# Tuning an antibody Fv against tRNA 2-thiouridine synthesizing protein A

The target, tRNA 2-thiouridine synthesizing protein A from Aquisalimonas: MTSHFDRELDVTGLNCPLPILRTKRELVRMDAGQVLRVMATDPHAVIDFLAFTEKTANRMVDYWDTDGIYYFLVEKAD

The starting Fv, numbered sequentially along each chain: VH: EVQLVESGGNLVQPGGSLRLSCEVSGFTFSDYAMSWVRQAPGQGLEWLSIIYVAGHTNYAESVKDRFTISRPDSKNTLYLQMNSLRAEDTGTYFCARHDLSLLHSMDVWGQGTTVTVSS VL: DIQMTQSPSSLSASVGDRVTITCQASQDIGIFLNWYQQKPGKAPKLLIYGSSNLHTGVSSKFSGSGSGTHFTLTISSLQPEDIATYYCQQSFRLPYSFGGGTKVEIK

The predicted pose of the binder on its target:
């Protein structure tokens, strides 16, 4: 198993809507098929990221939490 | 058809080891997080461990450092290595699939394999 | 760690009765609460995810509600096939945890 990612974005301490807004900005700078790992502490981020990937073509590879931090693996759409 | 089939349950002595297997079919194994859940006879469900798509793992405190969850890339099989077994580990062990679109709820379960720890 | 407390631990009701089971979390878990049904000798089956979302193929007699720390599962009209133990489970933070279960029987 590999937790491959091409870029990492730390949005810990930020609350809705900042985690999504920062993620959108970072994804603009990425190539299709690249994976962004996002770190967030706002638990509402889980729902926000699922809605974001459902509404856009970007794919949620997985998410999990460790020590109060939620991690999201988001694959940039073509 | 989505299926999970556990095996490897057996009678073992306290302090012994056992490896459980969960063979999956009907879905792309690498796309789903997987858990082990146990149930002592006549008791409720106890979540034991998860392994995510990205390979991160977590364990219930009751089994931490004694049990190891794994999912080798080349197999459609989830494993639970159980060491230093105790009488309180007796029960039925289920594997379960998590679906991230269902908020990581456990949407598919196996039928379970029974582990008995007794002298 | 998050503790889940179910009530009642068991109940007995007549066919056709409306049945309500409650689940209390030791801290705010938002809507990250799932409900499972386990019939005797069988594996658990997902009924409700995210507090109120009915899983595909599950009868609409089941409904869930709540957020934060208090959640309910309702069976609108109890039938013999609903004899089971029902479990709530939080998926808000690791380690995940189940409630103690509610055994439902027919009088």
């Amino acid at each position: 198993m590999t937790s491959h990612f091409d870029r990492e974005l730390d949005v810990t301490g930020l609350n809705c809507p900042l985690p999504i807004l920062r993620t959108k900005r970072e994804l603009v700078r990425m190539d299709a098929g690249q994976v962004l790992r996002v770190m967030a502490t706002d638990p509402h981020a889980v729902i926000d990221f699922l809605a974001f990937t459902e509404k856009t073509a970007n794919r949620m590879v997985d998410y999990w939490d460790t020590d109060g931090i939620y991690y999201f693996l988001v694959e940039k759409a073509d | 058809e989505v299926q999970l089939v556990e095996s490897g349950g057996n009678l073992v002595q306290p302090g012994g080891s056992l490896r459980l297997s969960c063979e999956v079919s009907g879905f792309t194994f690498s796309d789903y997080a997987m858990s082990w859940v146990r149930q002592a006879p006549g008791q409720g469900l106890e979540w034991l461990s998860i392994i995510y798509v990205a390979g991160h793992t977590n364990y219930a405190e009751s089994v931490k450092d004694r049990f190891t969850i794994s999912r080798p890339d080349s197999k459609n099989t989830l494993y639970l290595q159980m060491n230093s077994l105790r009488a309180e580990d007796t029960g039925t062990y289920f594997c379960a699939r998590h679906d991230l679109s269902l908020l990581h709820s456990m949407d598919v379960w196996g039928q379970g394999t029974t582990v008995t720890v007794s002298s | 760690d998050i503790q889940m407390t179910q009530s009642p631990s068991s109940l007995s009701a007549s066919v056709g009765d409306r049945v309500t089971i409650t689940c209390q979390a030791s801290q705010d878990i938002g809507i990250f609460l799932n409900w499972y049904q386990q019939k005797p000798g069988k594996a658990p089956k997902l009924l409700i995810y995210g507090s109120s979302n009915l899983h595909t193929g599950v009868s609409s007699k089941f409904s869930g509600s709540g957020s934060g720390t208090h959640f309910t599962l309702t069976i609108s009209s109890l039938q013999p096939e609903d004899i089971a133990t029902y479990y709530c489970q939080q998926s808000f933070r690791l380690p995940y945890s189940f409630g103690g279960g509610t055994k439902v029987e027919i009088k």

The target site combines a strand from Met60 to Thr66, a helix bearing Val46, Ile47 and Leu50, and nearby Pro43, Tyr70 and the N-terminus. All structures and outcomes here are computed predictions; no binding has been measured.

## Heavy-chain H104Y

His104, in CDR-H3, hydrogen-bonds to target Asp62 and the Tyr63 backbone, and packs against Tyr63. Is tyrosine predicted to bind worse than the starting design?

Yes, far worse. The model cannot place this candidate reliably. The longer side chain probably cannot reproduce histidine's hydrogen-bond geometry.

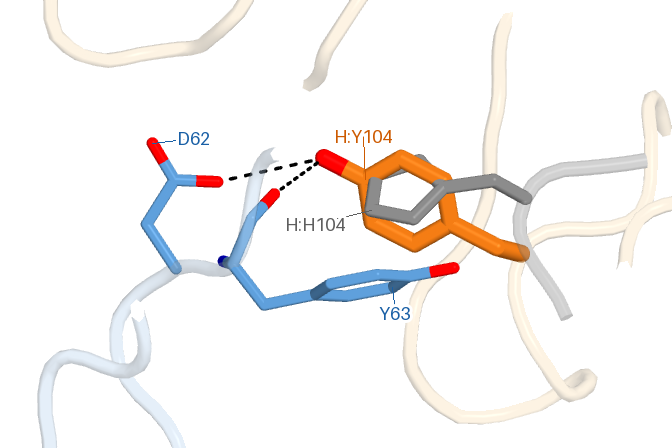
Heavy-chain H104Y beside Asp62 and Tyr63, with the old side chain gray, the new one orange and target residues blue. In every panel, a dashed line is a polar contact in that particular model; a bond that most other predictions lack is treated as absent in the text.

## Heavy-chain L103Y and light-chain F32M

Leu103 grazes target Leu50 and Tyr63, while Phe32, in CDR-L1, rests on Val46 and Ile47. Do these mutations leave predicted binding better or worse?

Worse. Tyr103 hydrogen-bonds to target Glu54, but Met32 trades Val46 for Leu50, and light-chain Ile31 loses Ile47. Looser helix packing may be responsible, though neither mutation is isolated.

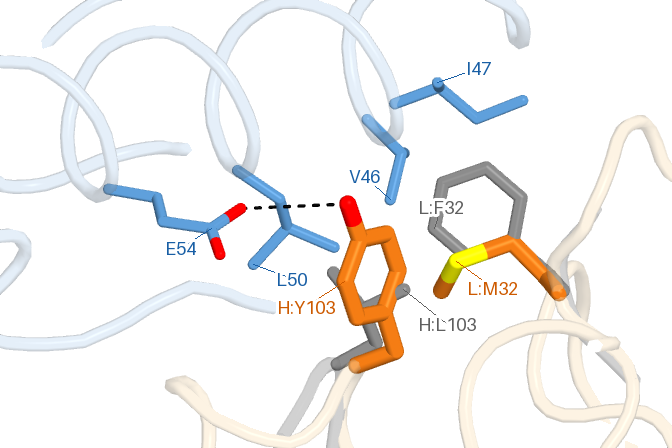
Light-chain F32M and heavy-chain L103Y near target Val46, Ile47, Leu50 and Glu54, with the old binder overlaid on the new pose.

## Heavy-chain L103F and H104W

Larger aromatics replace the lightly engaged Leu103 and the hydrogen-bonding His104, both beside target Tyr63. Is this a predicted improvement or a regression?

A large regression, with no dependable pose. Crowding or the loss of histidine's bonds could explain it.

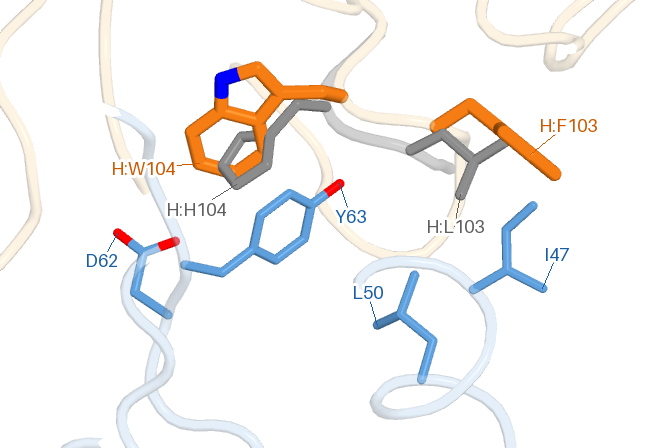
Heavy-chain L103F and H104W overlaid on the earlier pose, near target Ile47, Leu50, Asp62 and Tyr63.

## Light-chain L94T

Leu94, in CDR-L3, packs against target Asp65 and hydrogen-bonds to it through its own backbone. Which tag fits threonine's predicted binding: better, worse or tie?

Better, so this candidate becomes the current lead. Thr94 keeps those contacts and adds a side-chain hydrogen bond, and heavy-chain Asn58 now bonds to the Asp65 backbone. A hydroxyl likely suits the carboxylate better than a hydrocarbon does.

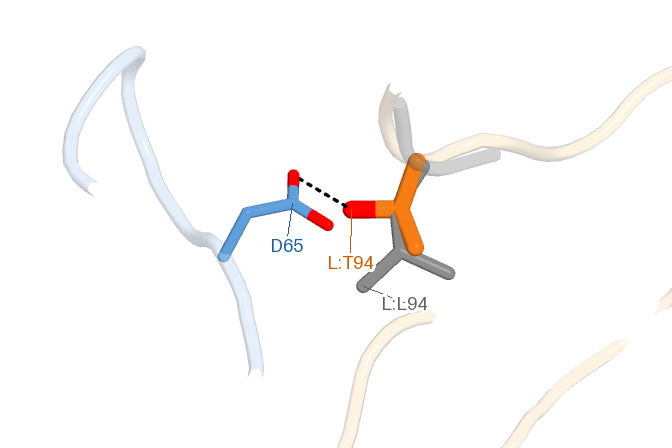
Light-chain L94T beside target Asp65.

## Heavy-chain Y52N and L100K

Tyr52, in CDR-H2, lies against target Trp64. Leu100 packs on Met60 and Tyr63, with a backbone hydrogen bond to Tyr63. What is the predicted binding verdict?

Strongly unfavorable. Asn52 gains a hydrogen bond to target Asp62, but position 100 loses its backbone bond, as does heavy-chain Ala54 with target Ser3. Removing the ring or putting charge against a nonpolar patch could each be costly.

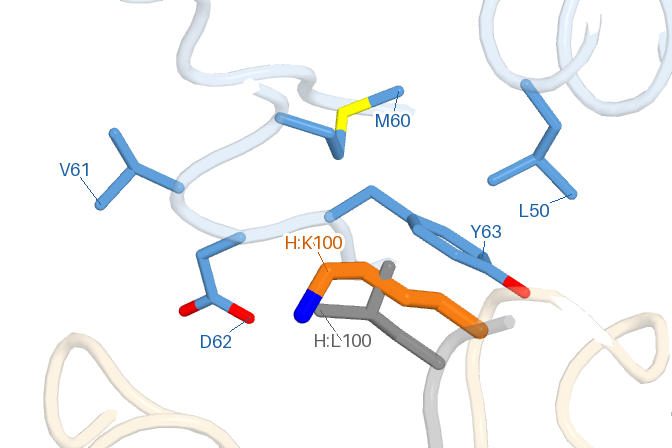
Heavy-chain L100K near target Leu50, Met60, Val61, Asp62 and Tyr63.

## Light-chain R93M

In the current lead, Arg93 only brushes target Asp65 and Tyr70. Is methionine expected to bind worse?

No, about equally, and arginine stays. Met93 makes the same glancing contacts, suggesting that the charge contributes little.

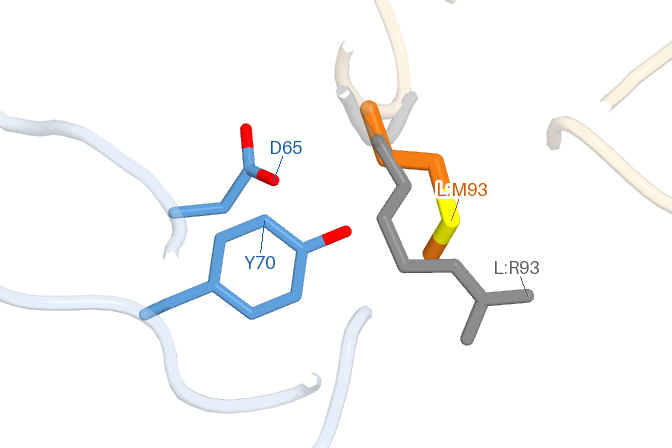
Light-chain R93M near target Asp65 and Tyr70.

## Heavy-chain V53I and H56Q

Val53 meets target Asp62 through packing and a backbone hydrogen bond, while His56 touches Trp64 and Thr66. Does the pair make predicted binding better or worse?

Better, and both mutations are carried forward. Ile53 preserves valine's contacts, Gln56 keeps Trp64 but leaves Thr66, and heavy-chain Ala54 now packs on Asp62. CDR-H2 may sit more snugly, but the credit cannot be divided.

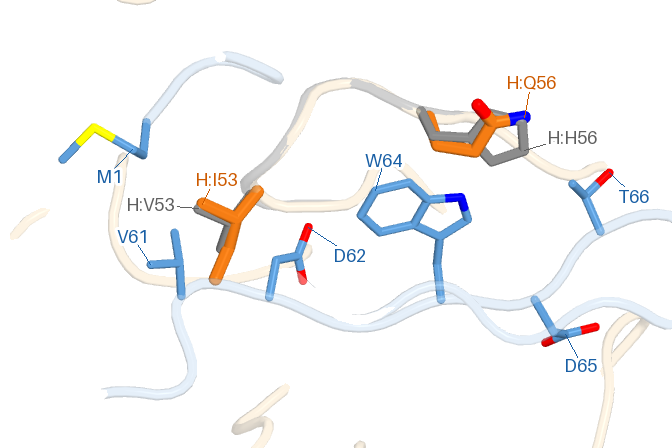
Heavy-chain V53I and H56Q near target Asp62, Trp64 and Thr66.

## Heavy-chain Y52F and light-chain F32L

Tyr52, against target Trp64, loses its hydroxyl, and Phe32, against Val46 and Ile47, loses its ring. Does the model see an improvement or a regression?

A large regression. Phe52 adds contact with target Tyr63, while Leu32 shifts to Leu50. Heavy-chain Leu100 and His104 both lose their hydrogen bonds to Tyr63, suggesting that CDR-H3 is displaced.

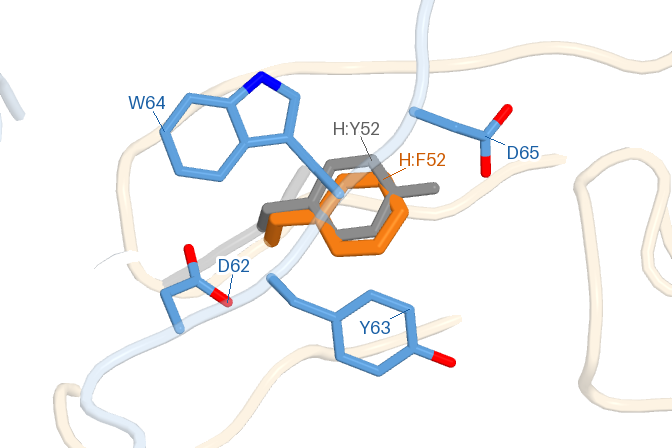
Heavy-chain Y52F near target Asp62, Tyr63, Trp64 and Asp65.

## Heavy-chain S30V

Ser30, in CDR-H1, just reaches target Met1. Is valine's predicted binding better, worse or tied?

Worse. Val30 has no consistent target contact, and so small a change in contacts does not explain the decline.

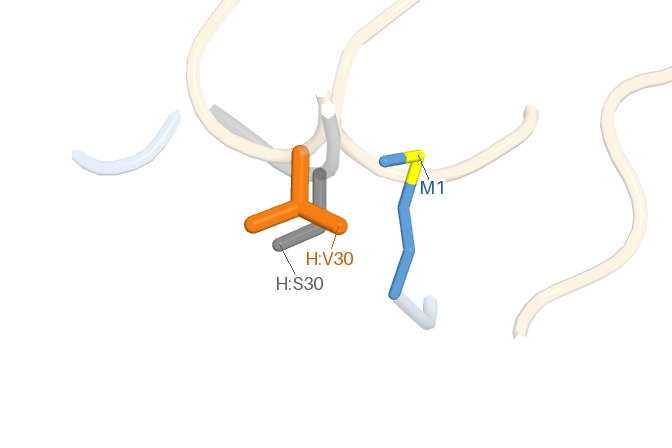
Heavy-chain S30V near target Met1.

## Light-chain F32L

Here the only mutation is at Phe32, which covers target Val46 and Ile47. What is the computed verdict on leucine?

Unfavorable: much weaker predicted binding. Leu32 still touches both residues, yet heavy-chain Leu103 loses Ile47, and Leu100 and His104 again lose their bonds to Tyr63. The ring may brace CDR-H3. Since F32L suffices for a large loss, the earlier pairing says little about Y52F.

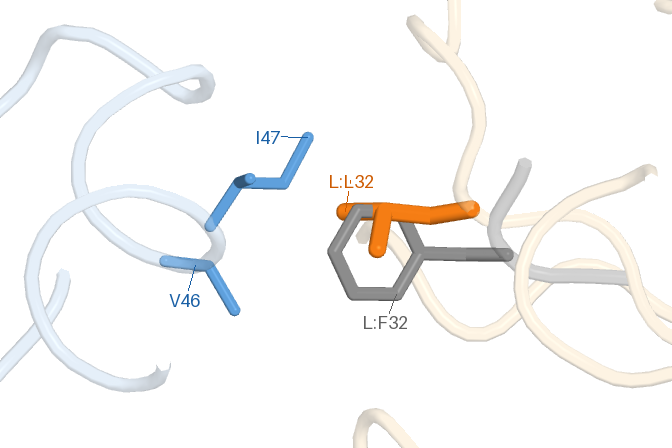
Light-chain F32L beside target Val46 and Ile47.

## Heavy-chain L100F

Leu100 packs against target Met60 and Tyr63 and bonds to Tyr63 through its backbone. Is phenylalanine predicted to bind worse?

No, about equally, so leucine stays. Phe100 also reaches target Leu50, Val61 and Asp62, but loses the backbone bond, and heavy-chain Ala54 lets go of Asp62. The gains and losses appear to cancel.

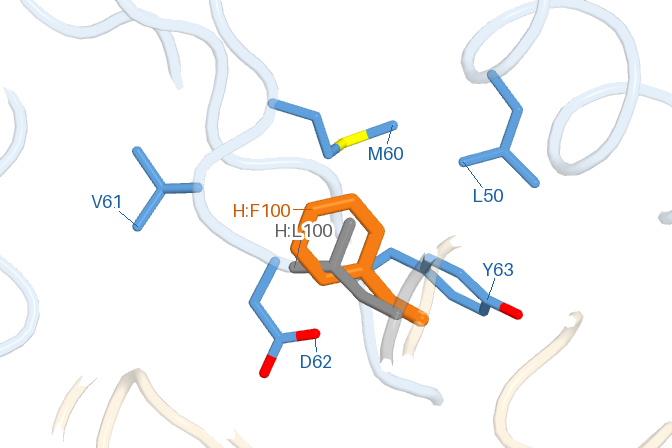
Heavy-chain L100F near target Leu50, Met60, Val61, Asp62 and Tyr63.

## Heavy-chain Y52L and A54Y

Tyr52 rests on target Trp64. Ala54 nestles among Ser3, Asp62 and Trp64, with a backbone hydrogen bond to Asp62. Do these mutations make predicted binding better or worse?

Far worse, and no trustworthy pose emerges. Tyrosine may not fit in alanine's space, though losing the ring at 52 could also matter.

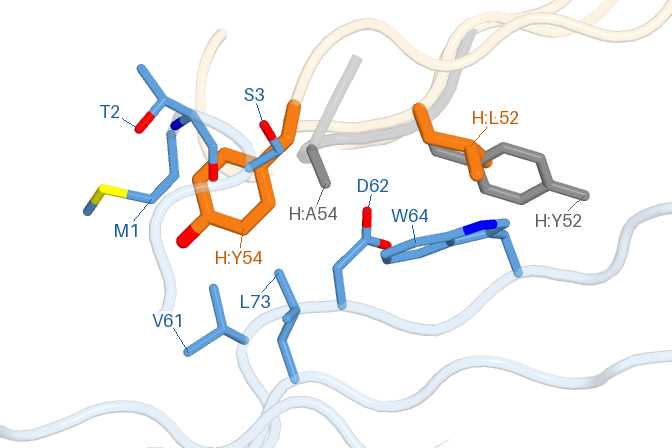
Heavy-chain Y52L and A54Y overlaid on the earlier pose, near target Ser3, Asp62 and Trp64.

## Heavy-chain N58D

Asn58, in CDR-H2, hydrogen-bonds to the backbone of target Asp65. Is aspartate an expected improvement or a regression?

A large regression, leaving the binder's placement uncertain. Aspartate lacks the amide's hydrogen-bond donor, and its charge probably repels Asp65.

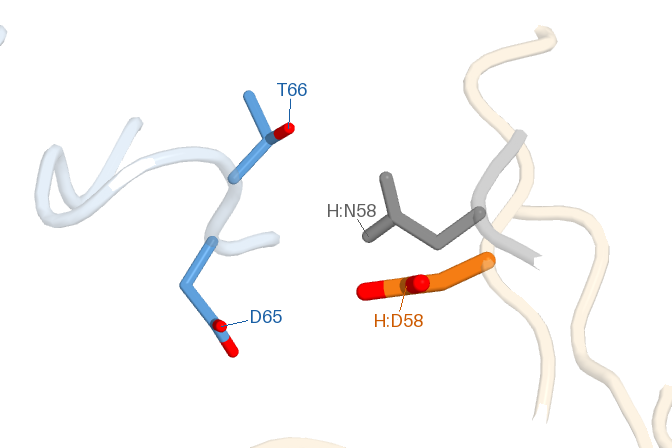
Heavy-chain N58D near target Asp65 and Thr66.

## Heavy-chain S101K

Ser101, in CDR-H3, makes no lasting contact with the target. Would the model tag lysine better, worse or tie?

Better, and the current lead takes on this mutation. Lys101 makes no lasting contact either, so contacts do not explain the gain. Longer-range attraction to the acidic site is one possibility.

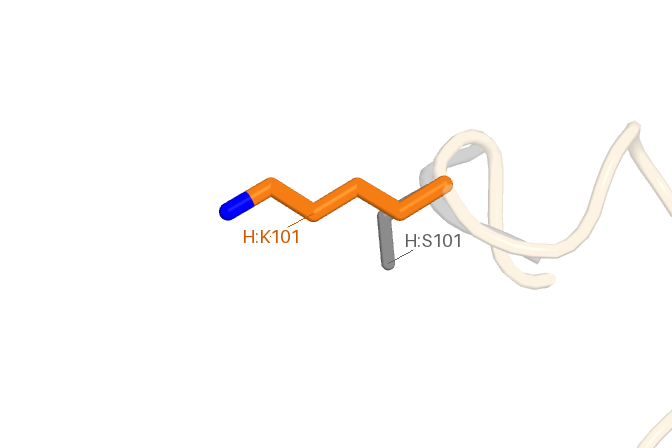
Heavy-chain S101K, with no target residue close enough to draw.

## Light-chain T94M

Thr94 packs against target Asp65 and hydrogen-bonds to it through both backbone and side chain. What is the predicted verdict on methionine?

Unfavorable: weaker binding in the model. Met94 keeps the packing and backbone bond but, like the original leucine, lacks a hydroxyl. That supports the side-chain bond as threonine's advantage.

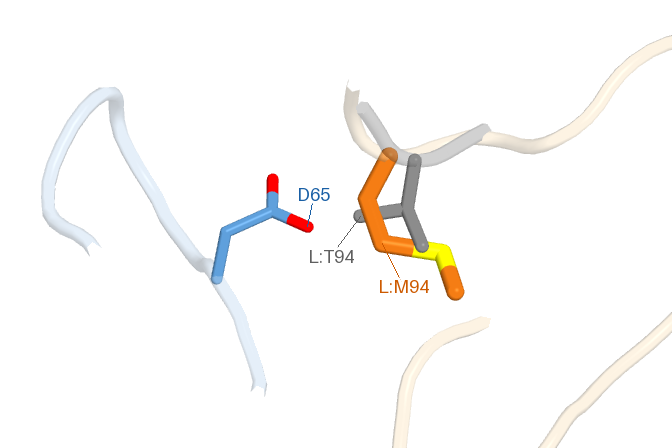
Light-chain T94M beside target Asp65.

## Heavy-chain H104F

In the current lead, His104 packs against target Tyr63 and hydrogen-bonds to its backbone. Is phenylalanine expected to bind worse?

Yes, far worse. Phe104 retains the packing but cannot make the hydrogen bond, and heavy-chain Leu100 loses its own bond to Tyr63. An aromatic ring alone seems insufficient.

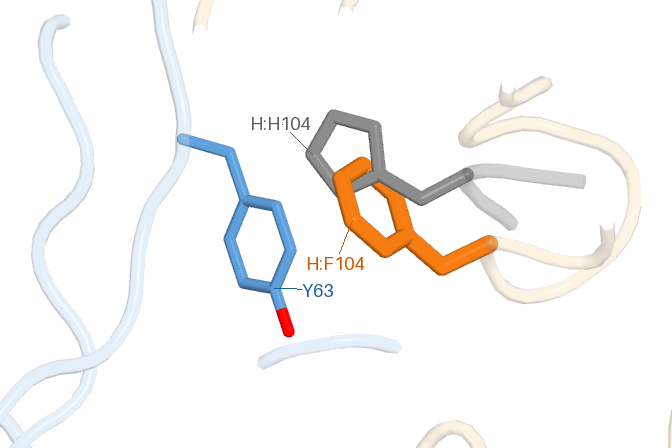
Heavy-chain H104F beside target Tyr63.

## Heavy-chain H104V

A smaller, branched side chain replaces His104, which both touches and hydrogen-bonds to target Tyr63. Is predicted binding better or worse?

Far worse. Val104 still packs on Tyr63, without the hydrogen bond. Both smaller and larger replacements fare badly, pointing to histidine's precisely placed ring nitrogen.

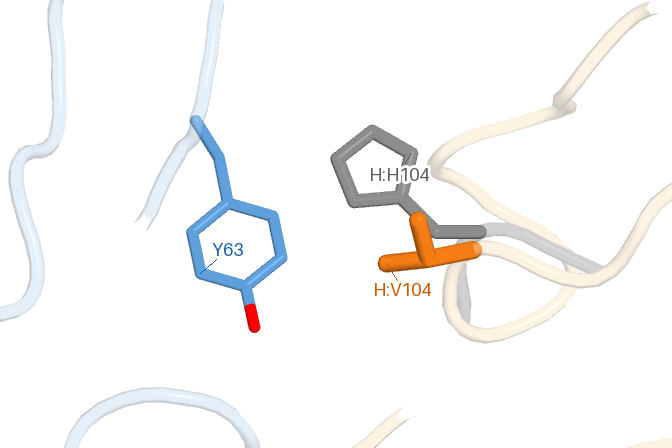
Heavy-chain H104V beside target Tyr63.

## The resulting design

The best design combines heavy-chain V53I, H56Q and S101K with light-chain L94T. It is predicted to bind far better than the start, with a confidently modelled interface.

Its sequence: VH: EVQLVESGGNLVQPGGSLRLSCEVSGFTFSDYAMSWVRQAPGQGLEWLSIIYIAGQTNYAESVKDRFTISRPDSKNTLYLQMNSLRAEDTGTYFCARHDLKLLHSMDVWGQGTTVTVSS VL: DIQMTQSPSSLSASVGDRVTITCQASQDIGIFLNWYQQKPGKAPKLLIYGSSNLHTGVSSKFSGSGSGTHFTLTISSLQPEDIATYYCQQSFRTPYSFGGGTKVEIK

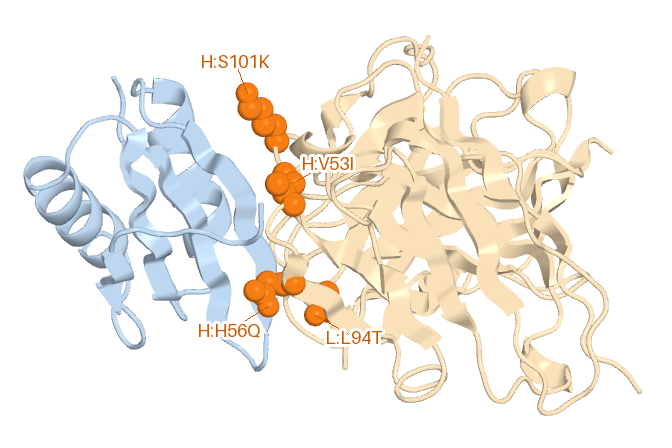
The whole final complex, with the target pale blue, the binder pale orange and side chains that differ from the start as orange spheres.

## What this target wants

The predictions favor a binder that hydrogen-bonds along the target strand from Asp62 to Asp65. That means histidine at heavy-chain 104 for the Tyr63 backbone, a neutral amide at heavy-chain 58 for the Asp65 backbone, and threonine's hydroxyl at light-chain 94 for Asp65 itself.

They also favor phenylalanine at light-chain 32 over target Val46 and Ile47, and leucine or phenylalanine at heavy-chain 100 against Met60 and Tyr63. Heavy-chain Tyr52 and the small Ala54 are worth keeping beside Trp64, although they were changed only alongside other mutations. Heavy-chain Ile53 and Gln56 help as a pair, Lys101 helps without steady contact, and light-chain 93 tolerates methionine.

The predictions argue against negative charge near target Asp65, leucine at light-chain 32, valine at heavy-chain 30, and giving up the strand's hydrogen bonds for extra nonpolar contact.